Biochemist: The target is a DUF86 domain-containing protein from Massilia glaciei, possibly just one domain of it. The site is a mostly helical surface with an adjoining loop, and the binder is a 93-residue minibinder.

Target sequence: METMITDPDTAKKINALLLEVSRLLDASAGIMAESACSASEKSNYISVVGQLLSIIGLDALNEIYKMHPHLLPDGYYLPGAGQE

Starting binder: SFNMTLTEIKQLVVNIVKDGAKNKKTLAKAVSSLLKKLRDNAKDMTDSQIIVFASAMKFAIKKLGKKNGIDKDFYEGLIKEVKETADKILAAH

How do they meet?

Structural biologist: Binder helix 1 runs past the target's Ser22, Asp26, Leu53 and Asn62 to the loop bearing Tyr76 and Tyr77. Helix 3 lies along target residues Ser43 to Asp59. All structures and outcomes here are computed by a prediction model rather than measured.

Biochemist: Each variant is compared with the baseline, the best design so far. In binder helix 3, Ser55 touches the target's Ser47 and Gly50 and hydrogen-bonds to the backbone of Ser47 and Gln51. What does Ser55 to Gln do?

Structural biologist: Predicted binding is weaker. Glutamine rests against all of those residues but loses the hydrogen bonds. A short hydroxyl probably fits this close approach to the target backbone better than a long amide.

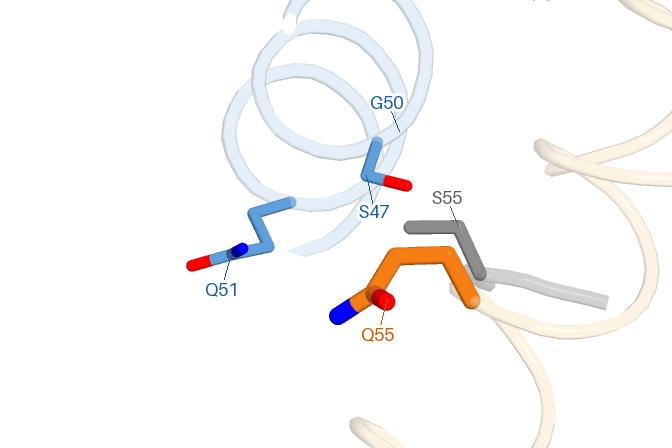
Binder Ser55 to Gln near Ser47, Gly50 and Gln51, with the old side chain gray, the new one orange and target residues blue. Throughout, dashed lines are the polar contacts of just the one model drawn; the discussion ignores those that don't recur across predictions.

Biochemist: In helix 1, Gln11 hydrogen-bonds to the target's Asn62 and leans on Tyr76. What about Gln11 to Lys?

Structural biologist: That is computed to be strongly unfavorable. The complex has no reliable predicted arrangement, so I cannot describe new contacts. A positive charge may be costly in these partly nonpolar surroundings.

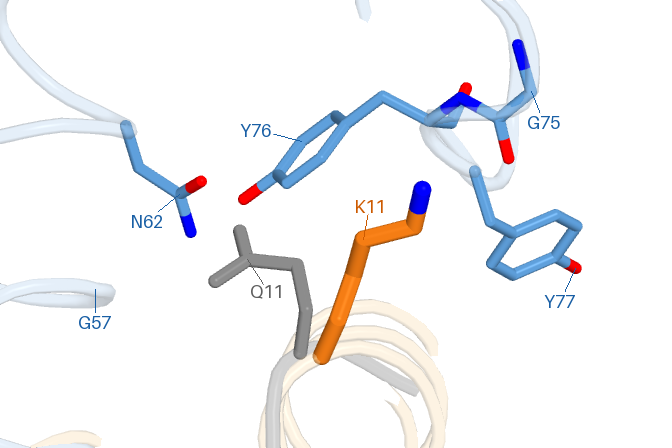
Binder Gln11 to Lys, with target Gly57, Asn62, Tyr76 and Tyr77.

Biochemist: Thr7, in the same helix, touches the target's Ser22 and hydrogen-bonds to its backbone. How does Thr7 to Ser fare?

Structural biologist: It is superior by the score and becomes the baseline. Serine hydrogen-bonds to the target's Asp26 instead, and binder Glu8 gains contact with target Tyr76. Dropping the methyl may free the hydroxyl to face the carboxylate, a good acceptor.

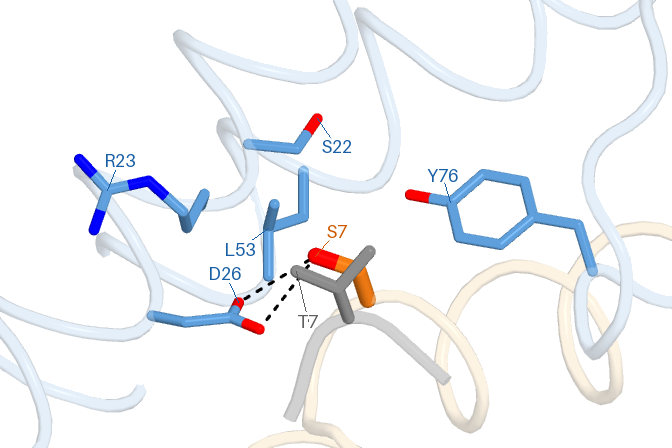
Binder Thr7 to Ser, with target Ser22, Asp26 and Leu53.

Biochemist: Gln11 still meets the target's Asn62 and Tyr76. What happens with Gln11 to Phe?

Structural biologist: Predicted binding is much weaker. The ring reaches widely, to target Gly57, Leu61, Asn62, Tyr65, Leu72, Tyr76 and Tyr77. But the Asn62 hydrogen bond goes, as do those from binder Asn15 and Ser55 to the backbone of target Tyr77 and Gln51. The rigid ring seems to find room by disturbing the surrounding interface.

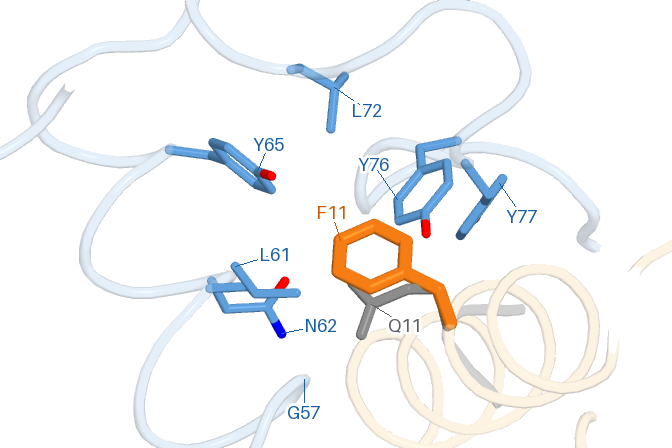
Binder Gln11 to Phe, with target Leu61, Asn62, Tyr65, Tyr76 and Tyr77.

Biochemist: Lys10 in helix 1 lies against the target's Leu53 and Ser54. And Lys10 to Ala?

Structural biologist: The mutation is predicted to be helpful and is carried forward. Alanine keeps only Leu53, while binder Ser7 gains target Leu53 and binder Lys18 gains target Pro79. Binder Gln11 loses its Asn62 bond, and Glu8 leaves Tyr76. A small, uncharged, helix-favoring residue may let helix 1 settle more comfortably.

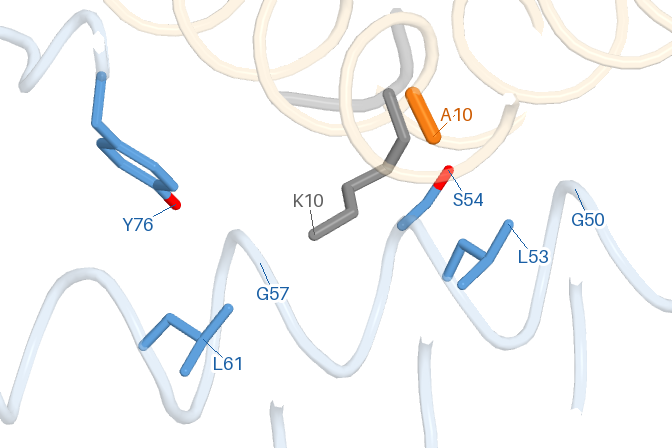
Binder Lys10 to Ala, with target Leu53 and Ser54.

Biochemist: Phe59 in helix 3 covers the target's Ser54, Ile55 and Leu58. What comes of Phe59 to Tyr?

Structural biologist: It is about level by the score, so phenylalanine stays. Tyrosine keeps those contacts and adds a hydrogen bond to the target's Asp59. That bond may only repay the cost of taking both groups out of water.

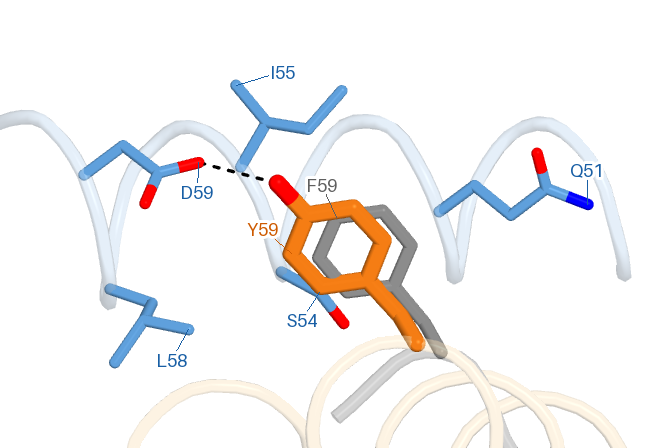
Binder Phe59 to Tyr, with target Ser54, Ile55, Leu58 and Asp59.

Biochemist: Back to Ser55, with its hydrogen bonds to the target backbone at Ser47 and Gln51. What about Ser55 to Asn?

Structural biologist: This is computed to be unfavorable. Asparagine touches target Ser47 and Gly50 but makes neither bond. Both amides fare worse than serine, which suggests that size and geometry matter here beyond polarity.

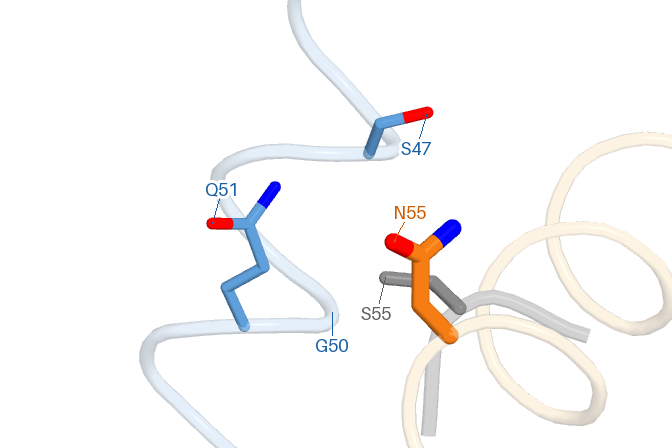
Binder Ser55 to Asn, with target Ser47, Gly50 and Gln51.

Biochemist: In this baseline, Gln11 simply rests on the target's Tyr76. How does Gln11 to Met compare?

Structural biologist: Predicted binding is essentially unchanged, and it is not kept. Methionine adds target Gly57 and Leu61, but binder Asp19 loses its hydrogen bond to target Tyr77, and smaller contacts shift. A flexible, neutral chain appears to fit, with gains and losses perhaps cancelling.

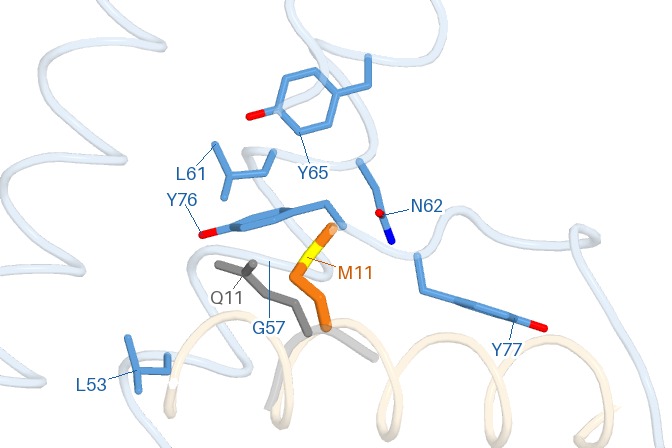
Binder Gln11 to Met, with target Gly57, Leu61 and Tyr76.

Biochemist: And Phe59 to Met, replacing the ring that lies on target Ser54, Ile55 and Leu58?

Structural biologist: It is predicted to be harmless, though no gain. Methionine holds Ser54 and Ile55 and lets go of Leu58. Nonpolar cover seems sufficient without an aromatic ring.

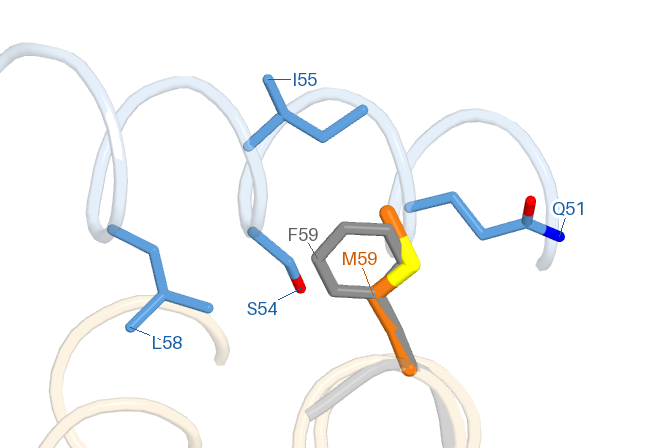
Binder Phe59 to Met, with target Ser54, Ile55 and Leu58.

Biochemist: Lys63 in helix 3 forms a salt bridge with the target's Asp59. What does Lys63 to Asn do?

Structural biologist: By the score, little changes, and lysine stays. The bridge disappears, and asparagine only grazes target Leu58. Water probably screens this charge pair, leaving it little to contribute.

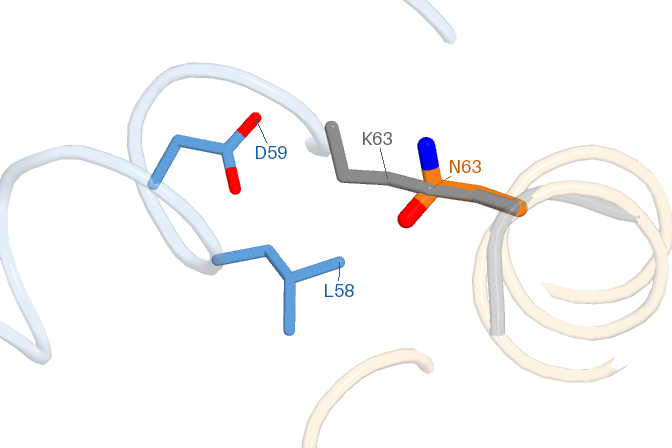
Binder Lys63 to Asn, with target Leu58 and Asp59.

Biochemist: Asp19 in helix 1 touches the target's Tyr77 and Pro79, hydrogen-bonding to Tyr77 and the Gly80 backbone. What about Asp19 to Glu?

Structural biologist: That is computed to be neutral and is not adopted. Glutamate retains the Tyr77 bond and Pro79 contact but loses Gly80. The loop seems to accommodate either length of acid.

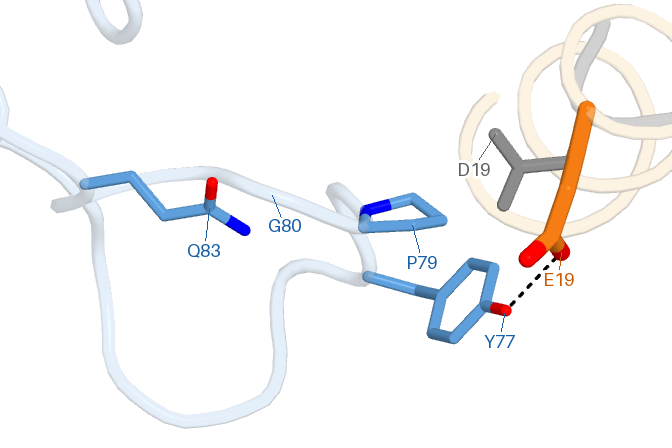
Binder Asp19 to Glu, with target Tyr77, Pro79 and Gly80.

Biochemist: Leu64 in helix 3 sits against the target's Leu58. How does Leu64 to Tyr come out?

Structural biologist: It is inferior by the score. Tyrosine still touches Leu58, and binder Gln11 gains target Gly57, so the contacts do not explain the decline. The larger, more polar ring may fit less well than leucine.

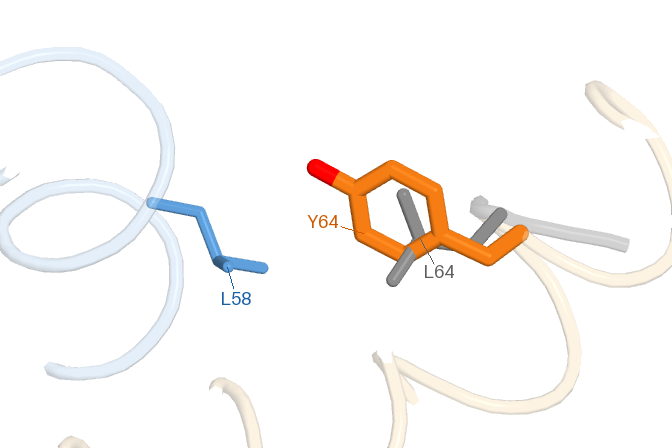
Binder Leu64 to Tyr, with target Leu58.

Biochemist: What about Gln11 to Ile, where glutamine leans on the target's Tyr76?

Structural biologist: Predicted binding holds steady, so the baseline stands. Isoleucine makes the same Tyr76 contact. Together with methionine, it suggests that this position accepts neutral side chains of moderate size.

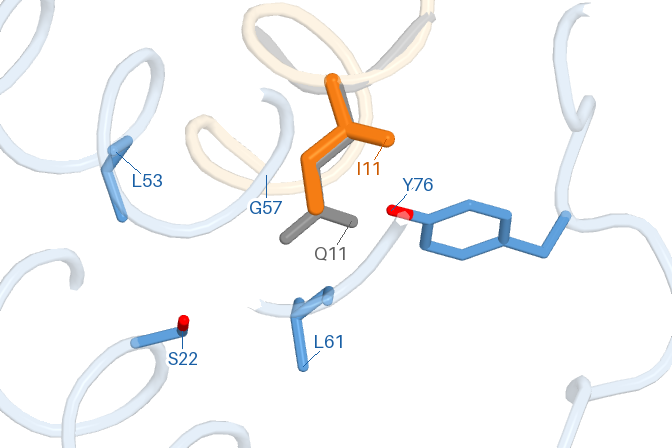
Binder Gln11 to Ile, with target Leu61 and Tyr76.

Biochemist: Phe59 still spans the target's Ser54, Ile55 and Leu58. What follows from Phe59 to Gln?

Structural biologist: The mutation is predicted to be harmful. Glutamine touches only Ser54. Since similarly sized methionine is tolerated, the likely problem is a polar amide beside a nonpolar patch.

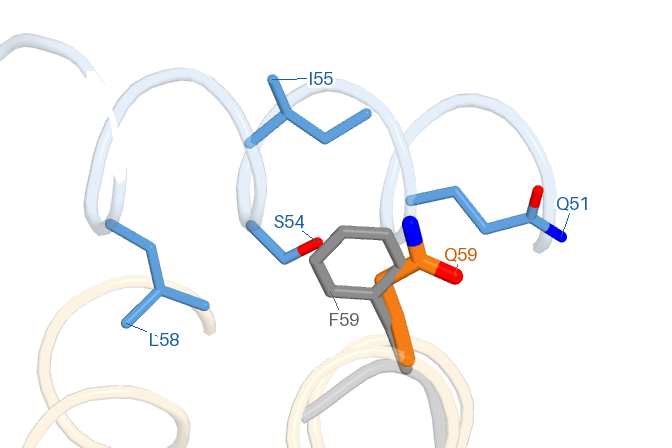
Binder Phe59 to Gln, with target Ser54, Ile55 and Leu58.

Biochemist: Val14 in helix 1 contacts the target's Ser54 and Leu58. And Val14 to Ala?

Structural biologist: Predicted binding is stronger, making this the new baseline. Alanine keeps both contacts. Binder Ser7 gains a hydrogen bond to the target's Ser22 backbone, while binder Gln11 bonds to the Leu53 backbone and touches Gly57. Ser7 gives up target Leu53, and Phe59 gives up Leu58. Removing valine's branches plausibly lets the helices approach more closely.

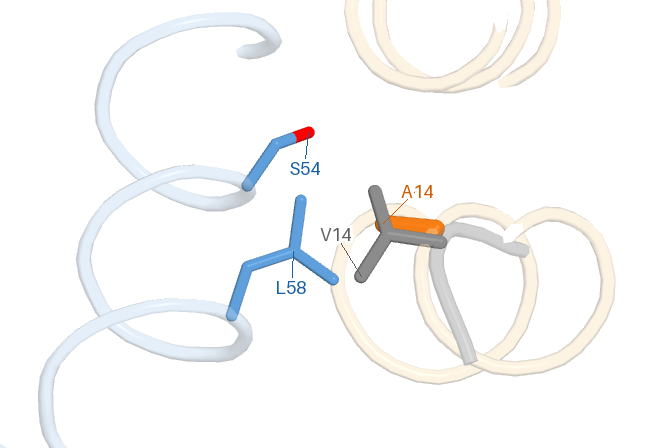
Binder Val14 to Ala, with target Ser54 and Leu58.

Biochemist: Ala10 touches just the target's Leu53. What does Ala10 to Tyr give?

Structural biologist: It is far inferior by the score. Tyrosine contacts target Gly50, Leu53 and Ser54 and hydrogen-bonds to the Gly50 backbone. However, binder Gln11 loses its Leu53 bond and Gly57 contact, and Ala14 leaves Ser54. The ring probably props the helices apart, consistent with alanine also outdoing lysine.

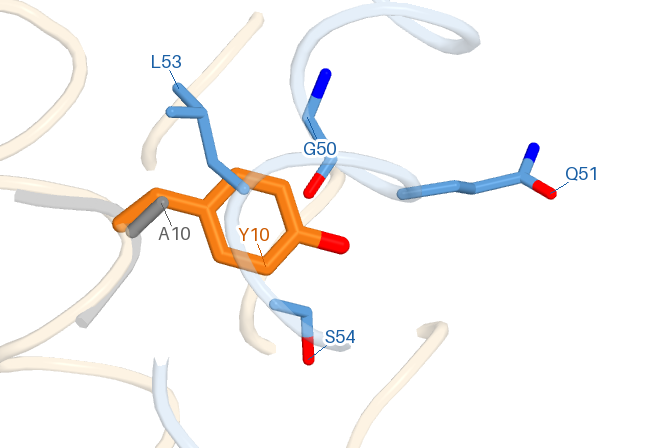
Binder Ala10 to Tyr, with target Gly50, Leu53 and Ser54.

Biochemist: Lys63 now touches the target's Leu58 as well as pairing with Asp59. How about Lys63 to His?

Structural biologist: It is computed to make no real difference and is left out. Histidine hydrogen-bonds to Asp59, while binder Gln11 and Ser55 gain bonds to target Ser22 and the Gln51 backbone. As with asparagine, the salt bridge looks dispensable.

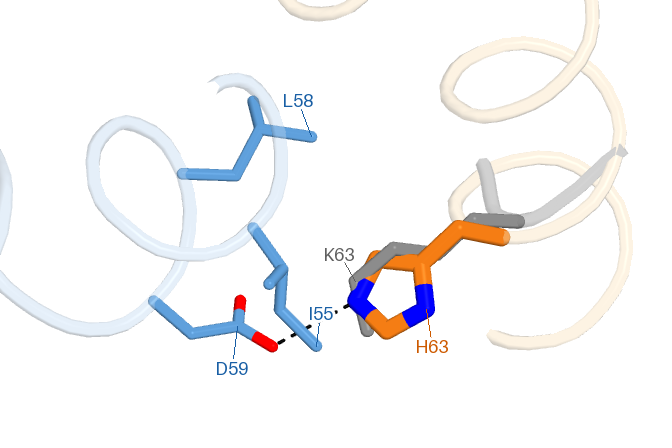
Binder Lys63 to His, with target Leu58 and Asp59.

Biochemist: Ile51 in helix 3 rests on the target's Ser43, Ile46 and Ser47. What happens with Ile51 to Gln?

Structural biologist: The change is predicted to be harmless, but isoleucine stays. Glutamine merely brushes Ser43 and Ile46. Binder Ser55 gains a hydrogen bond to target Ser47, and binder Ser7 loses its bond to Ser22. This partly polar patch may depend little on hydrophobic cover.

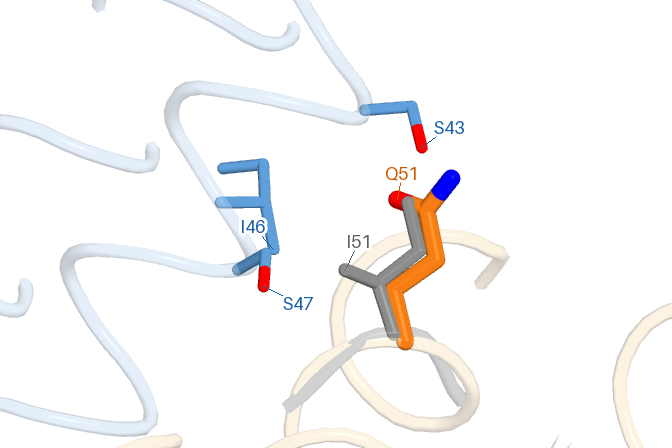
Binder Ile51 to Gln, with target Ser43, Ile46 and Ser47.

Biochemist: Phe59 now lies on the target's Gln51, Ser54 and Ile55. What about Phe59 to Ile?

Structural biologist: The two are comparable by the score, so phenylalanine remains. Isoleucine touches only Gln51, and binder Leu6 replaces Ser7 in bonding to target Asp26. Isoleucine is tolerated despite its limited reach, so hydrophobic character may matter more here than particular contacts.

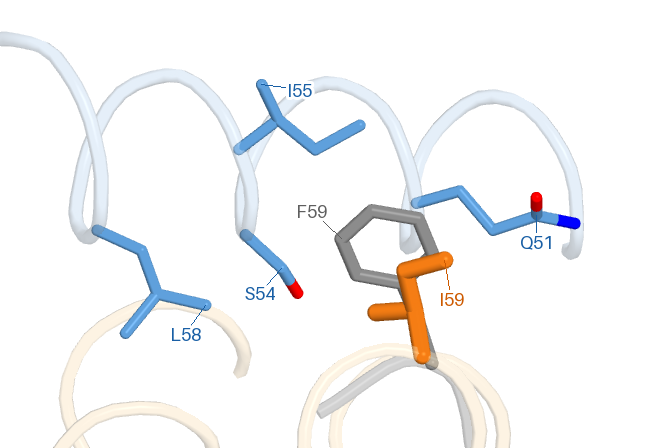
Binder Phe59 to Ile, with target Gln51, Ser54 and Ile55.

Biochemist: Which design is best overall?

Structural biologist: The one combining Thr7 to Ser, Lys10 to Ala and Val14 to Ala. Its predicted binding is much stronger than the starting design's, and its interface is modelled with confidence.

Final binder: SFNMTLSEIAQLVANIVKDGAKNKKTLAKAVSSLLKKLRDNAKDMTDSQIIVFASAMKFAIKKLGKKNGIDKDFYEGLIKEVKETADKILAAH

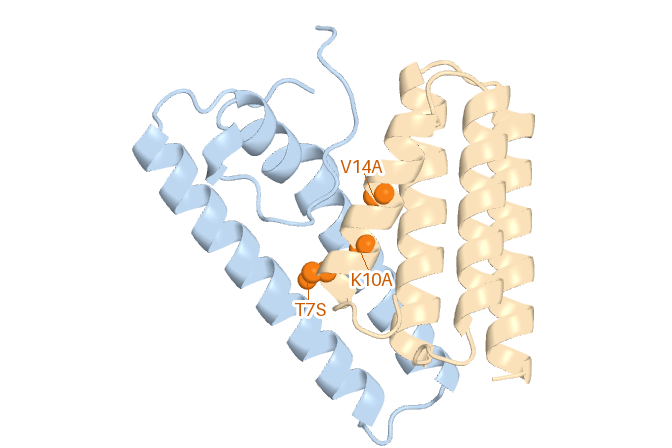
The final complex, with the target pale blue, the binder pale orange and side chains that differ from the start as orange spheres.

Biochemist: So what does this target want from a binder?

Structural biologist: The predictions favor small side chains where helix 1 meets the target: Ser7 bonding to target Ser22 and Asp26, and alanines at 10 and 14 against Leu53, Ser54 and Leu58. Binder position 11 suits a neutral residue of moderate size. Binder Asn15 and Asp19 hydrogen-bond to the target's Tyr77 loop, although Asn15 is never varied and glutamate also serves at 19.

On helix 3, they favor serine at 55 against the target backbone, a hydrophobic or aromatic residue at 59, and leucine at 64 beside target Leu58. Binder positions 51 and 63 are more forgiving.

They disfavor bulky rings at binder positions 10 and 11, lysine at 11, amides at 55, glutamine at 59 and tyrosine at 64. On this surface, the predictions reward a close fit more than a large side chain that touches extra residues.